# Designing a nanobody against a Ferrimonas DUF2750 domain-containing protein

Target, the Ferrimonas DUF2750 protein (possibly one domain of it): MINMNTVSDTVKRFVDATFEGRGFWGLTKGDEWVICDSAQFENADVLPLWSSESAAREHCVEEWEEYEVAMIPLEDFFEIWLNELNQDGVLIGCDWQLSLDGEEIDAMELAKLYQA

Starting nanobody and first template, numbered sequentially along the chain: QVKLEESGGGLVQAGGSLRLSCAASGSLVLTKALGWFRQAPGKEREFVADISLGDGDTYYADSVKGRFTIYRDNYKNTVYLQMNSLKPEDTAVYYCNAEKISRGRQYWGQGTQVTVSS

Folding the sequences together gives this model.
Amino acid sequence: MINMNTVSDTVKRFVDATFEGRGFWGLTKGDEWVICDSAQFENADVLPLWSSESAAREHCVEEWEEYEVAMIPLEDFFEIWLNELNQDGVLIGCDWQLSLDGEEIDAMELAKLYQA
Amino acid sequence: QVKLEESGGGLVQAGGSLRLSCAASGSLVLTKALGWFRQAPGKEREFVADISLGDGDTYYADSVKGRFTIYRDNYKNTVYLQMNSLKPEDTAVYYCNAEKISRGRQYWGQGTQVTVSS
């Protein structure tokens, strides 16, 4: 039995907001997306994503000042990104605040929350 | 996943030129760079050149600087290697390479033979 009742409120709000907004917002330079080291796991990468353009744009400061915000449409996430994220073992950062502390979740586990 | 298909190899005389092409099909999601490696018979595969998908910066092995140029057609997801002033020591199988952002992952094409005759 999947322990779905332990999913944080932050992740639940992220799922609801990205479903309503039909996508995810991340940071890019050219065709390259921002990836961070995981705070929880050694040798794991995290793709930080935000549920709104404005939330993502708040992070275009300091070392990320030259980056642009870009949207991953919800359909593209499930059709293209999910498989690549799973193959590469990349976690999803969910609506991180400026401290860059925040929820990290496996991409396949995140995807299950859209089917509930 | 990305698939890489090289073309443009062949036989050329020393001092001549060739242009290699690498068509990337599938997804370039989470890809950091596209580039070229080569392997001569009995030798280890060596880096030739790459181009960053982020800022478009290019890097070259010392042995090819000034003679080879890597460039990309973003609309076609194709990377090219223009090889000028070819020497017999450039003879090798040339492999297209995609370097993923994730740790240590690389994808390779099947290779295309370049033979430089004296």

All structures here are computed, and so is every verdict on whether a change helps, hurts or preserves binding; nothing was measured.

## 1. V29E/L53H/R105L

The binder's Val29 (CDR1) rests on target Trp81 and Glu84, its Leu53 (CDR2) shares a backbone hydrogen bond with Asp31, and its Arg105 (CDR3) bonds to the Gln87 backbone and pairs with Asp88. Predicted affinity decreases sharply, and no reliable complex emerges. A new carboxylate beside Glu84 could be repulsive, though any of the changes may contribute.

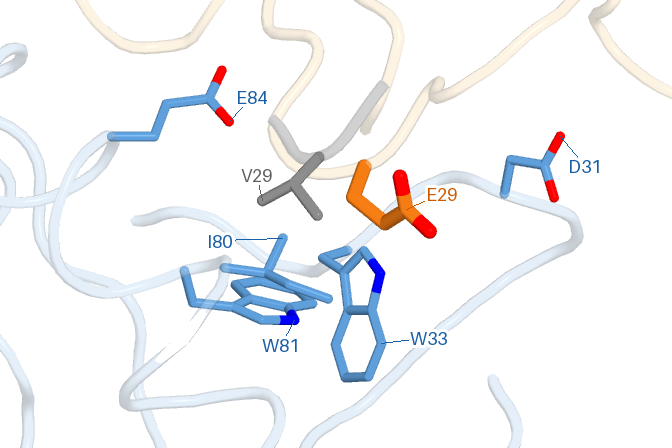
V29E near target Trp81 and Glu84, with the old side chain gray, the new one orange and target residues blue. Here and below, any dashes link polar atoms that lie close in one sampled model; a bond that most other predictions lack is treated as absent in the text.

## 2. L30R/I101T/R105P

In the template, Leu30 (CDR1) lies against target Glu84, Leu85 and Asp88, Ile101 (CDR3) meets Glu32 and Ile35, and Arg105 pairs with Asp88. Predicted binding is greatly reduced. The pose is too uncertain to interpret, but lost hydrophobic contact and a proline-constrained loop are plausible causes.

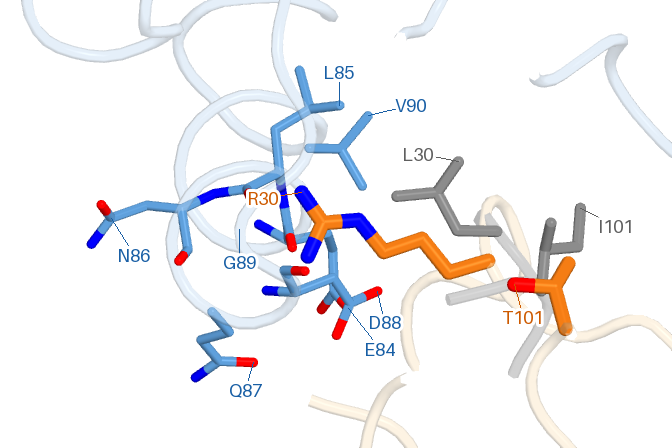
L30R and I101T laid onto the template's pose, with target residues Glu84 through Val90.

## 3. L53F

Binder Leu53 holds target Asp31 only through the backbone. With phenylalanine, predicted affinity increases. The hydrogen bond survives, the ring adds contact with Asp31, and binder Ile101 now reaches target Trp33. The broader side chain probably covers this target loop better. This variant becomes the template.

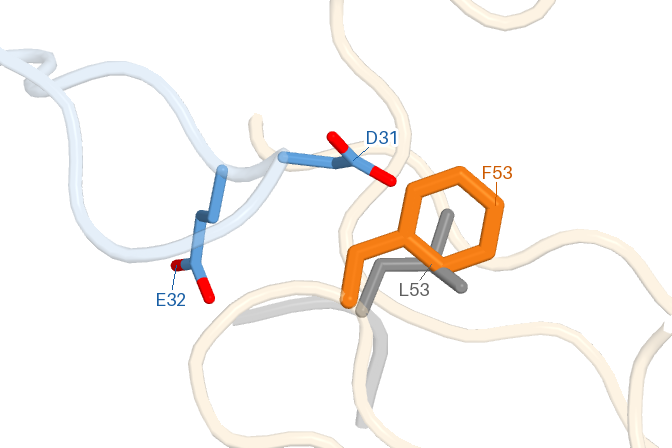
L53F beside target Asp31 and Glu32.

## 4. S27Y/L30N/F53H

Binder Ser27 (CDR1) touches target Glu84, Leu30 now sits against Trp81, Glu84 and Leu85, and Phe53 covers Asp31. The result is a large drop in predicted affinity, with no dependable pose. Polar asparagine seems a poor match for Trp81 and Leu85, but its effect is not isolated.

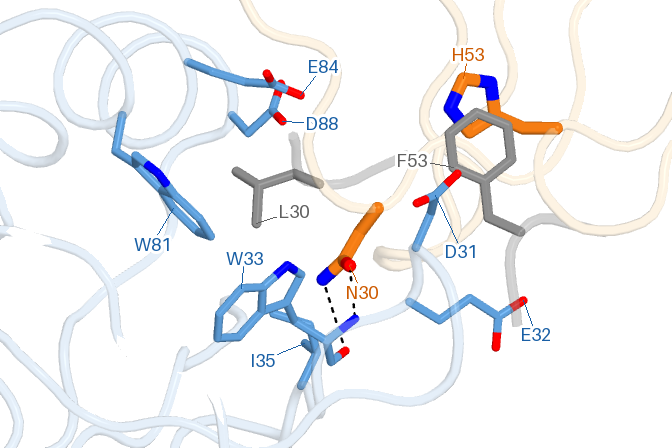
L30N and F53H with target residues including Asp31, Trp81 and Glu84.

## 5. S27N/L30A/G54L

Binder Ser27 and Leu30 both contact the target helix around Glu84, while Gly54 (CDR2) makes a backbone hydrogen bond with target Gly30. Predicted binding is much reduced, and the binder cannot be placed with confidence. Alanine may leave a gap at the helix, and leucine may crowd CDR2.

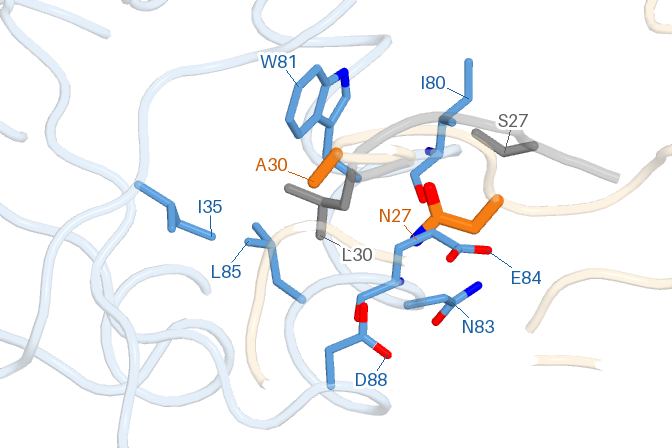
L30A and S27N laid onto the template's pose, near target Trp81, Glu84 and Leu85.

## 6. V29I

The template's Val29 nestles against target Ile80, Trp81 and Glu84. Predicted binding is essentially unchanged. Isoleucine meets the same residues, so the extra carbon apparently fits without adding much. The template keeps valine.

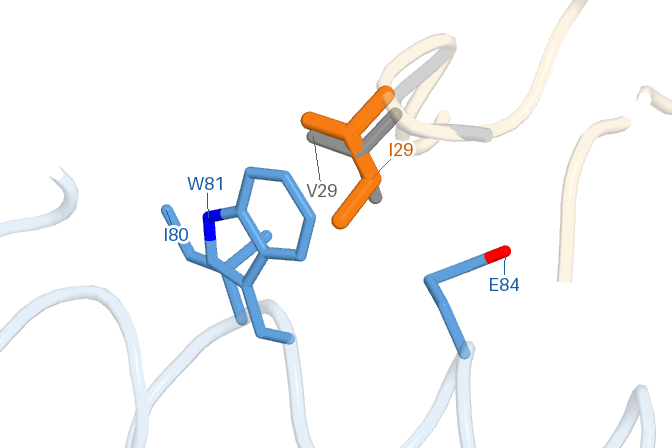
V29I against target Ile80, Trp81 and Glu84.

## 7. F53Q/K100L/R105G

Binder Phe53 covers target Asp31, Lys100 (CDR3) forms salt bridges with Glu84 and Asp88, and Arg105 lies along Asp88 and bonds to its backbone. Predicted affinity decreases steeply, leaving no trustworthy pose. Removing positive charge from opposite an acidic patch is a likely cost, as is losing the ring.

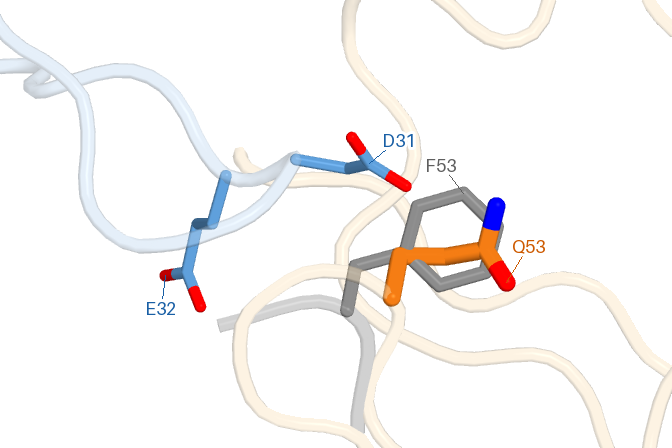
F53Q laid onto the template's pose, beside target Asp31 and Glu32.

## 8. L30M/K32R/S102N

Binder Leu30 leans on target Trp81, Glu84 and Leu85. Its Lys32 (CDR1) only grazes Glu32, and its Ser102 (CDR3) brushes Asp45, Asp88 and Val90. Although the changes are chemically mild, predicted binding is severely reduced. No convincing complex forms in the model, and the earlier contacts do not explain why.

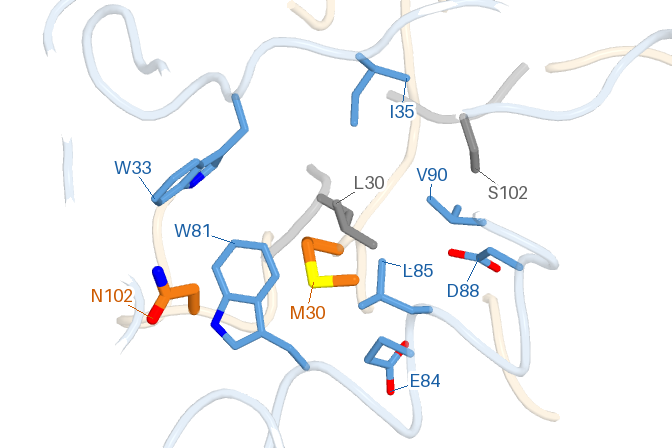
L30M and S102N with target residues including Trp81, Leu85, Asp88 and Val90.

## 9. V29W

Binder Val29 occupies the spot beside target Ile80, Trp81 and Glu84. Tryptophan brings a large decrease in predicted affinity and an unreliable pose. Since isoleucine fits, the likely problem is bulk: an indole may not fit against the helix.

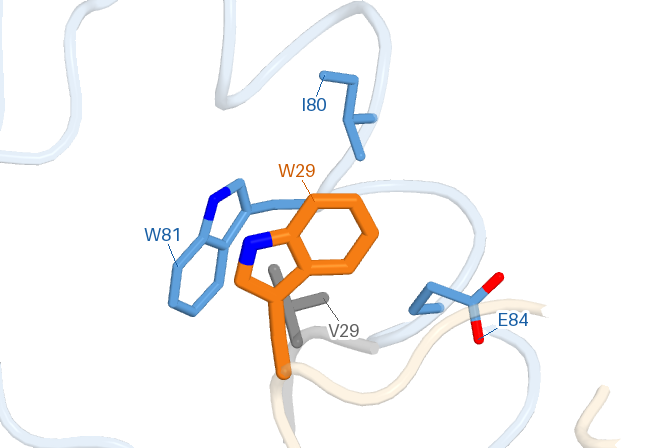
V29W beside target Ile80, Trp81 and Glu84.

## 10. G54L

Binder Gly54 bonds backbone to backbone with target Gly30. Predicted binding is greatly reduced, again without a credible pose. This change alone could therefore account for variant 5. Glycine probably allows a close approach or a backbone shape that leucine cannot.

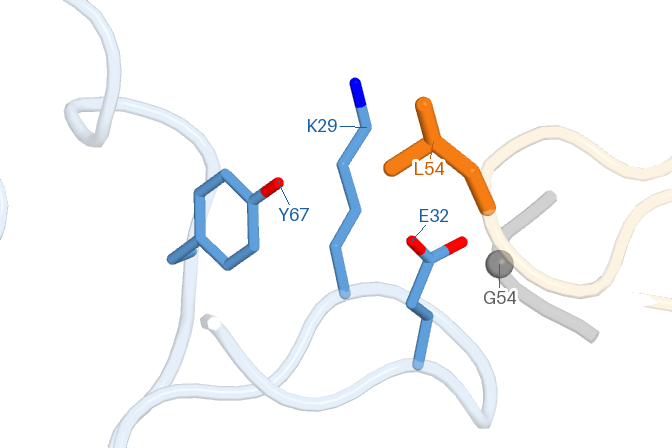
G54L with target Lys29, Glu32 and Tyr67.

## 11. I101Q

The template's Ile101 lies across target Glu32, Trp33 and Ile35. Predicted affinity increases substantially. Glutamine gives up Ile35 but keeps the other contacts and hydrogen-bonds to the Trp33 backbone. Its amide likely satisfies a polar group that isoleucine could only cover.

Elsewhere, binder Leu30 trades target Glu84 and Leu85 for Trp33, and binder Gln1 gains a backbone hydrogen bond to Glu84. This is the new template.

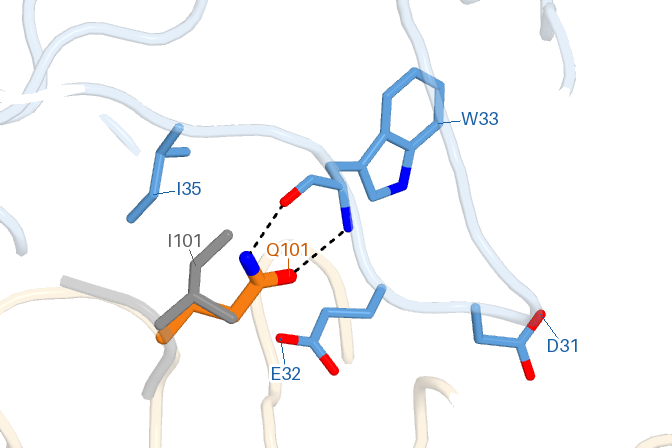
I101Q beside target Asp31, Glu32, Trp33 and Ile35.

## 12. D55P

Binder Asp55 (CDR2) has only marginal contact with target Lys29. Predicted binding is reduced. Proline makes no lasting target contact; it may distort the turn next to Gly54, or the binder may miss a weak attraction to the lysine.

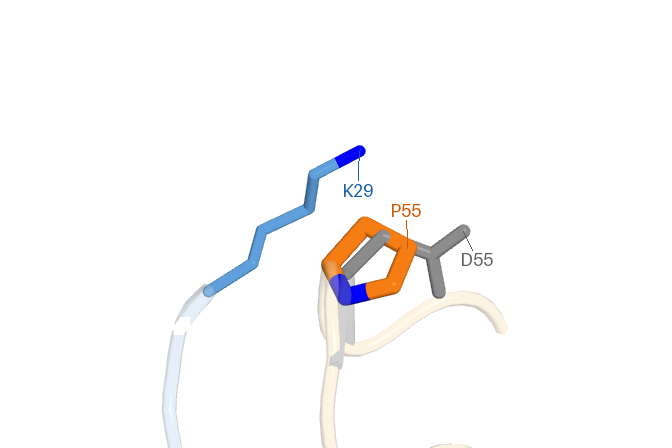
D55P near target Lys29.

## 13. S52N

Binder Ser52 (CDR2) just brushes target Glu32. Predicted affinity stays about level. Asparagine's contact is equally faint, which suggests that neither contributes much. Serine stays.

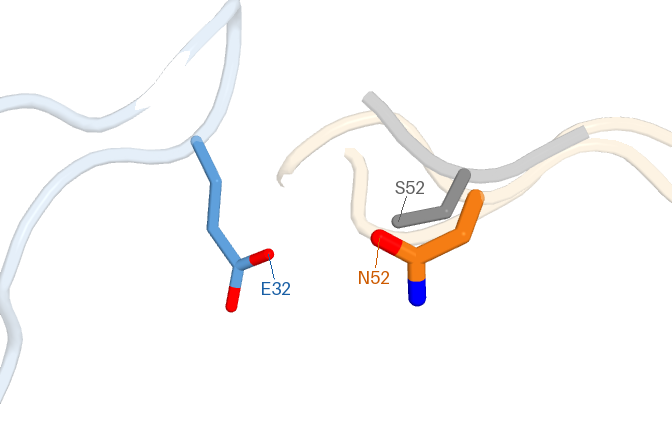
S52N near target Glu32.

## 14. S27I/F53H/D55L

In the template, Ser27 touches target Glu84, Phe53 holds Asp31, and Asp55 grazes Lys29. Predicted affinity decreases by a wide margin.

His53 has no stable partner, and two more links disappear: binder Gly54 to target Glu32, and the salt bridge from framework Arg72 to target Asp31. Leu55 meets target Gly30, and the backbone of binder residues 27–29 bonds to Glu84 in place of Gln1. These gains apparently cannot offset the loosened grip around Asp31.

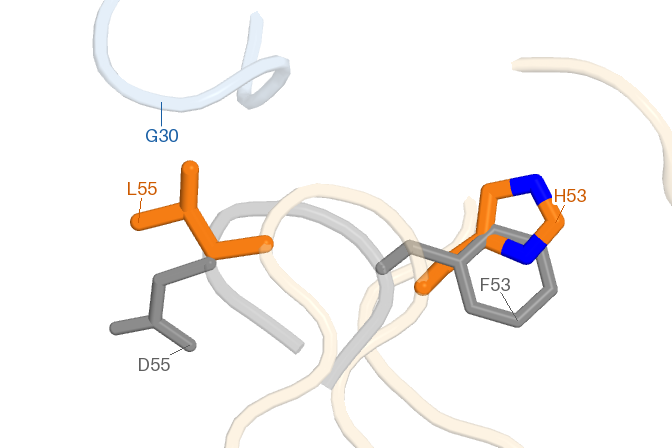
F53H and D55L near target Gly30, with the template laid onto the variant's pose.

## 15. F53W/R103K/Y107L

Binder Phe53 covers target Asp31. In CDR3, Arg103 bonds to the backbones of Asn43 and Ala44 and pairs with Asp45, while Tyr107 skims Gln87 and Asp88. Predicted binding is roughly unchanged, so the template stays.

Trp53 preserves the Asp31 contacts, and Lys103 pairs with both Asp37 and Asp45. Leu107 sits clear of the target, and binder Gln1 and Ser27 lose Glu84. Retaining a large ring and a positive charge may be enough, although gains and losses could be cancelling.

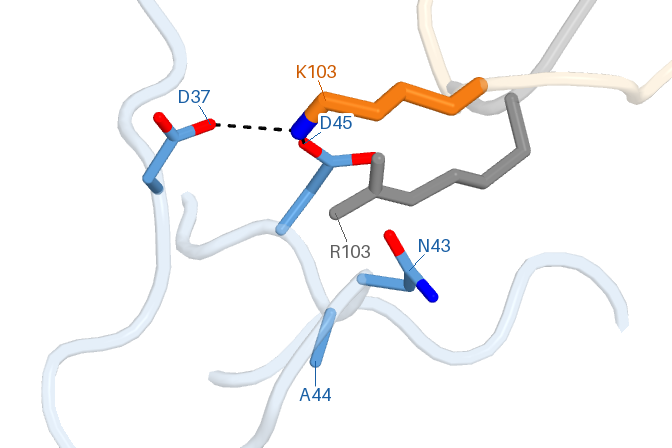
R103K among target Asp37, Asn43, Ala44 and Asp45.

## 16. V29I/S52Q/Q101K

Binder Val29 contacts target Trp81 and Glu84, Ser52 grazes Glu32, and Gln101 lies on Glu32 and Trp33, bonding to the latter's backbone. There is a large reduction in predicted binding.

Ile29 adds Ile80, Gln52 has no steady partner, and binder Gln1 lets go of Glu84. Lys101 touches Ile35 and forms a salt bridge with Glu32, but loses Trp33. With V29I neutral earlier, that lost hydrogen bond is the leading suspect, though S52Q may share the blame.

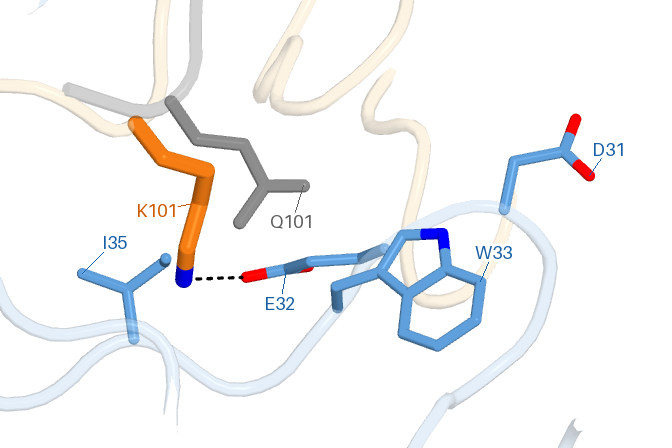
Q101K beside target Asp31, Glu32, Trp33 and Ile35.

## 17. V29I/S102A/R105L

The template's Val29 rests on target Trp81 and Glu84, Ser102 hydrogen-bonds to Asp45, and Arg105 bonds to the Gln87 backbone and pairs with Asp88. Predicted binding is improved, and all three changes are kept.

Ile29 reaches Ile80, Ala102 only brushes its neighbors, and Leu105 lies against Asp88. Binder Leu30 regains target Leu85 and Gln101 picks up Ile35, while Arg103 loses its bond to the Asn43 backbone. Closer nonpolar contact may outweigh the lost polar bonds, but no single change can be credited. R105L's presence here also suggests that it was not the main problem in variant 1.

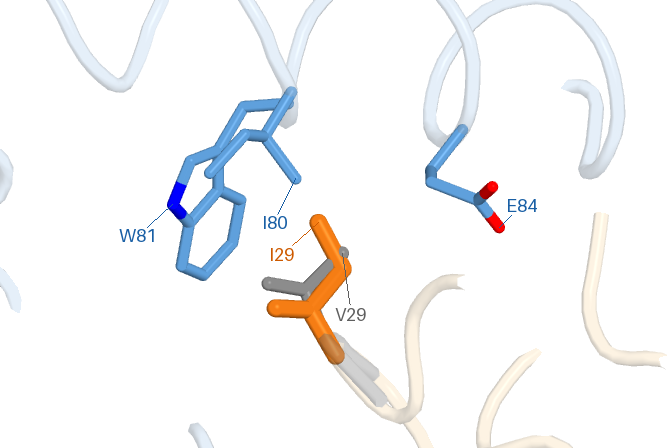
V29I against target Ile80, Trp81 and Glu84.

## The best design and what the target wants

Variant 17 is the best overall, with a confidently modelled interface and far better predicted binding than the start. It carries V29I/L53F/I101Q/S102A/R105L: QVKLEESGGGLVQAGGSLRLSCAASGSLILTKALGWFRQAPGKEREFVADISFGDGDTYYADSVKGRFTIYRDNYKNTVYLQMNSLKPEDTAVYYCNAEKQARGLQYWGQGTQVTVSS

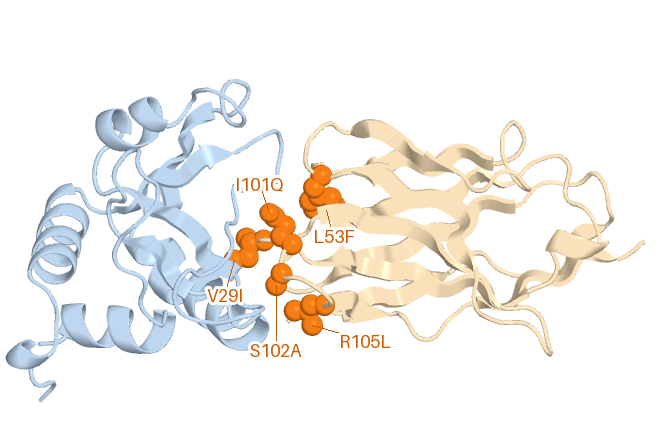
The final complex, with the target pale blue, the binder pale orange and side chains that differ from the start as orange spheres.

Against the target's helical Ile80, Trp81 and Leu85, the predictions favor medium-sized aliphatic side chains: valine or isoleucine at binder position 29, and leucine at 30. Tryptophan at 29 is disfavored. So is every variant replacing Leu30, although each has other changes too.

Along the target's Gly30–Trp33 stretch, they favor backbone hydrogen bonds supported by the right side chains: phenylalanine (or perhaps tryptophan) at binder position 53, glycine at 54 and, giving the largest predicted gain, glutamine at 101. Avoid leucine at 54 and proline at 55. Histidine or glutamine at 53 and lysine or threonine at 101 appear only in poorly performing combinations.

For the target's acidic residues, the models favor keeping binder Arg72 opposite Asp31, Lys100 opposite Glu84 and Asp88, and arginine or lysine at 103 opposite Asp37 and Asp45. Not every polar contact appears necessary, however: the best predicted binder has a small alanine at 102 and a leucine at 105 in place of a salt-bridging arginine.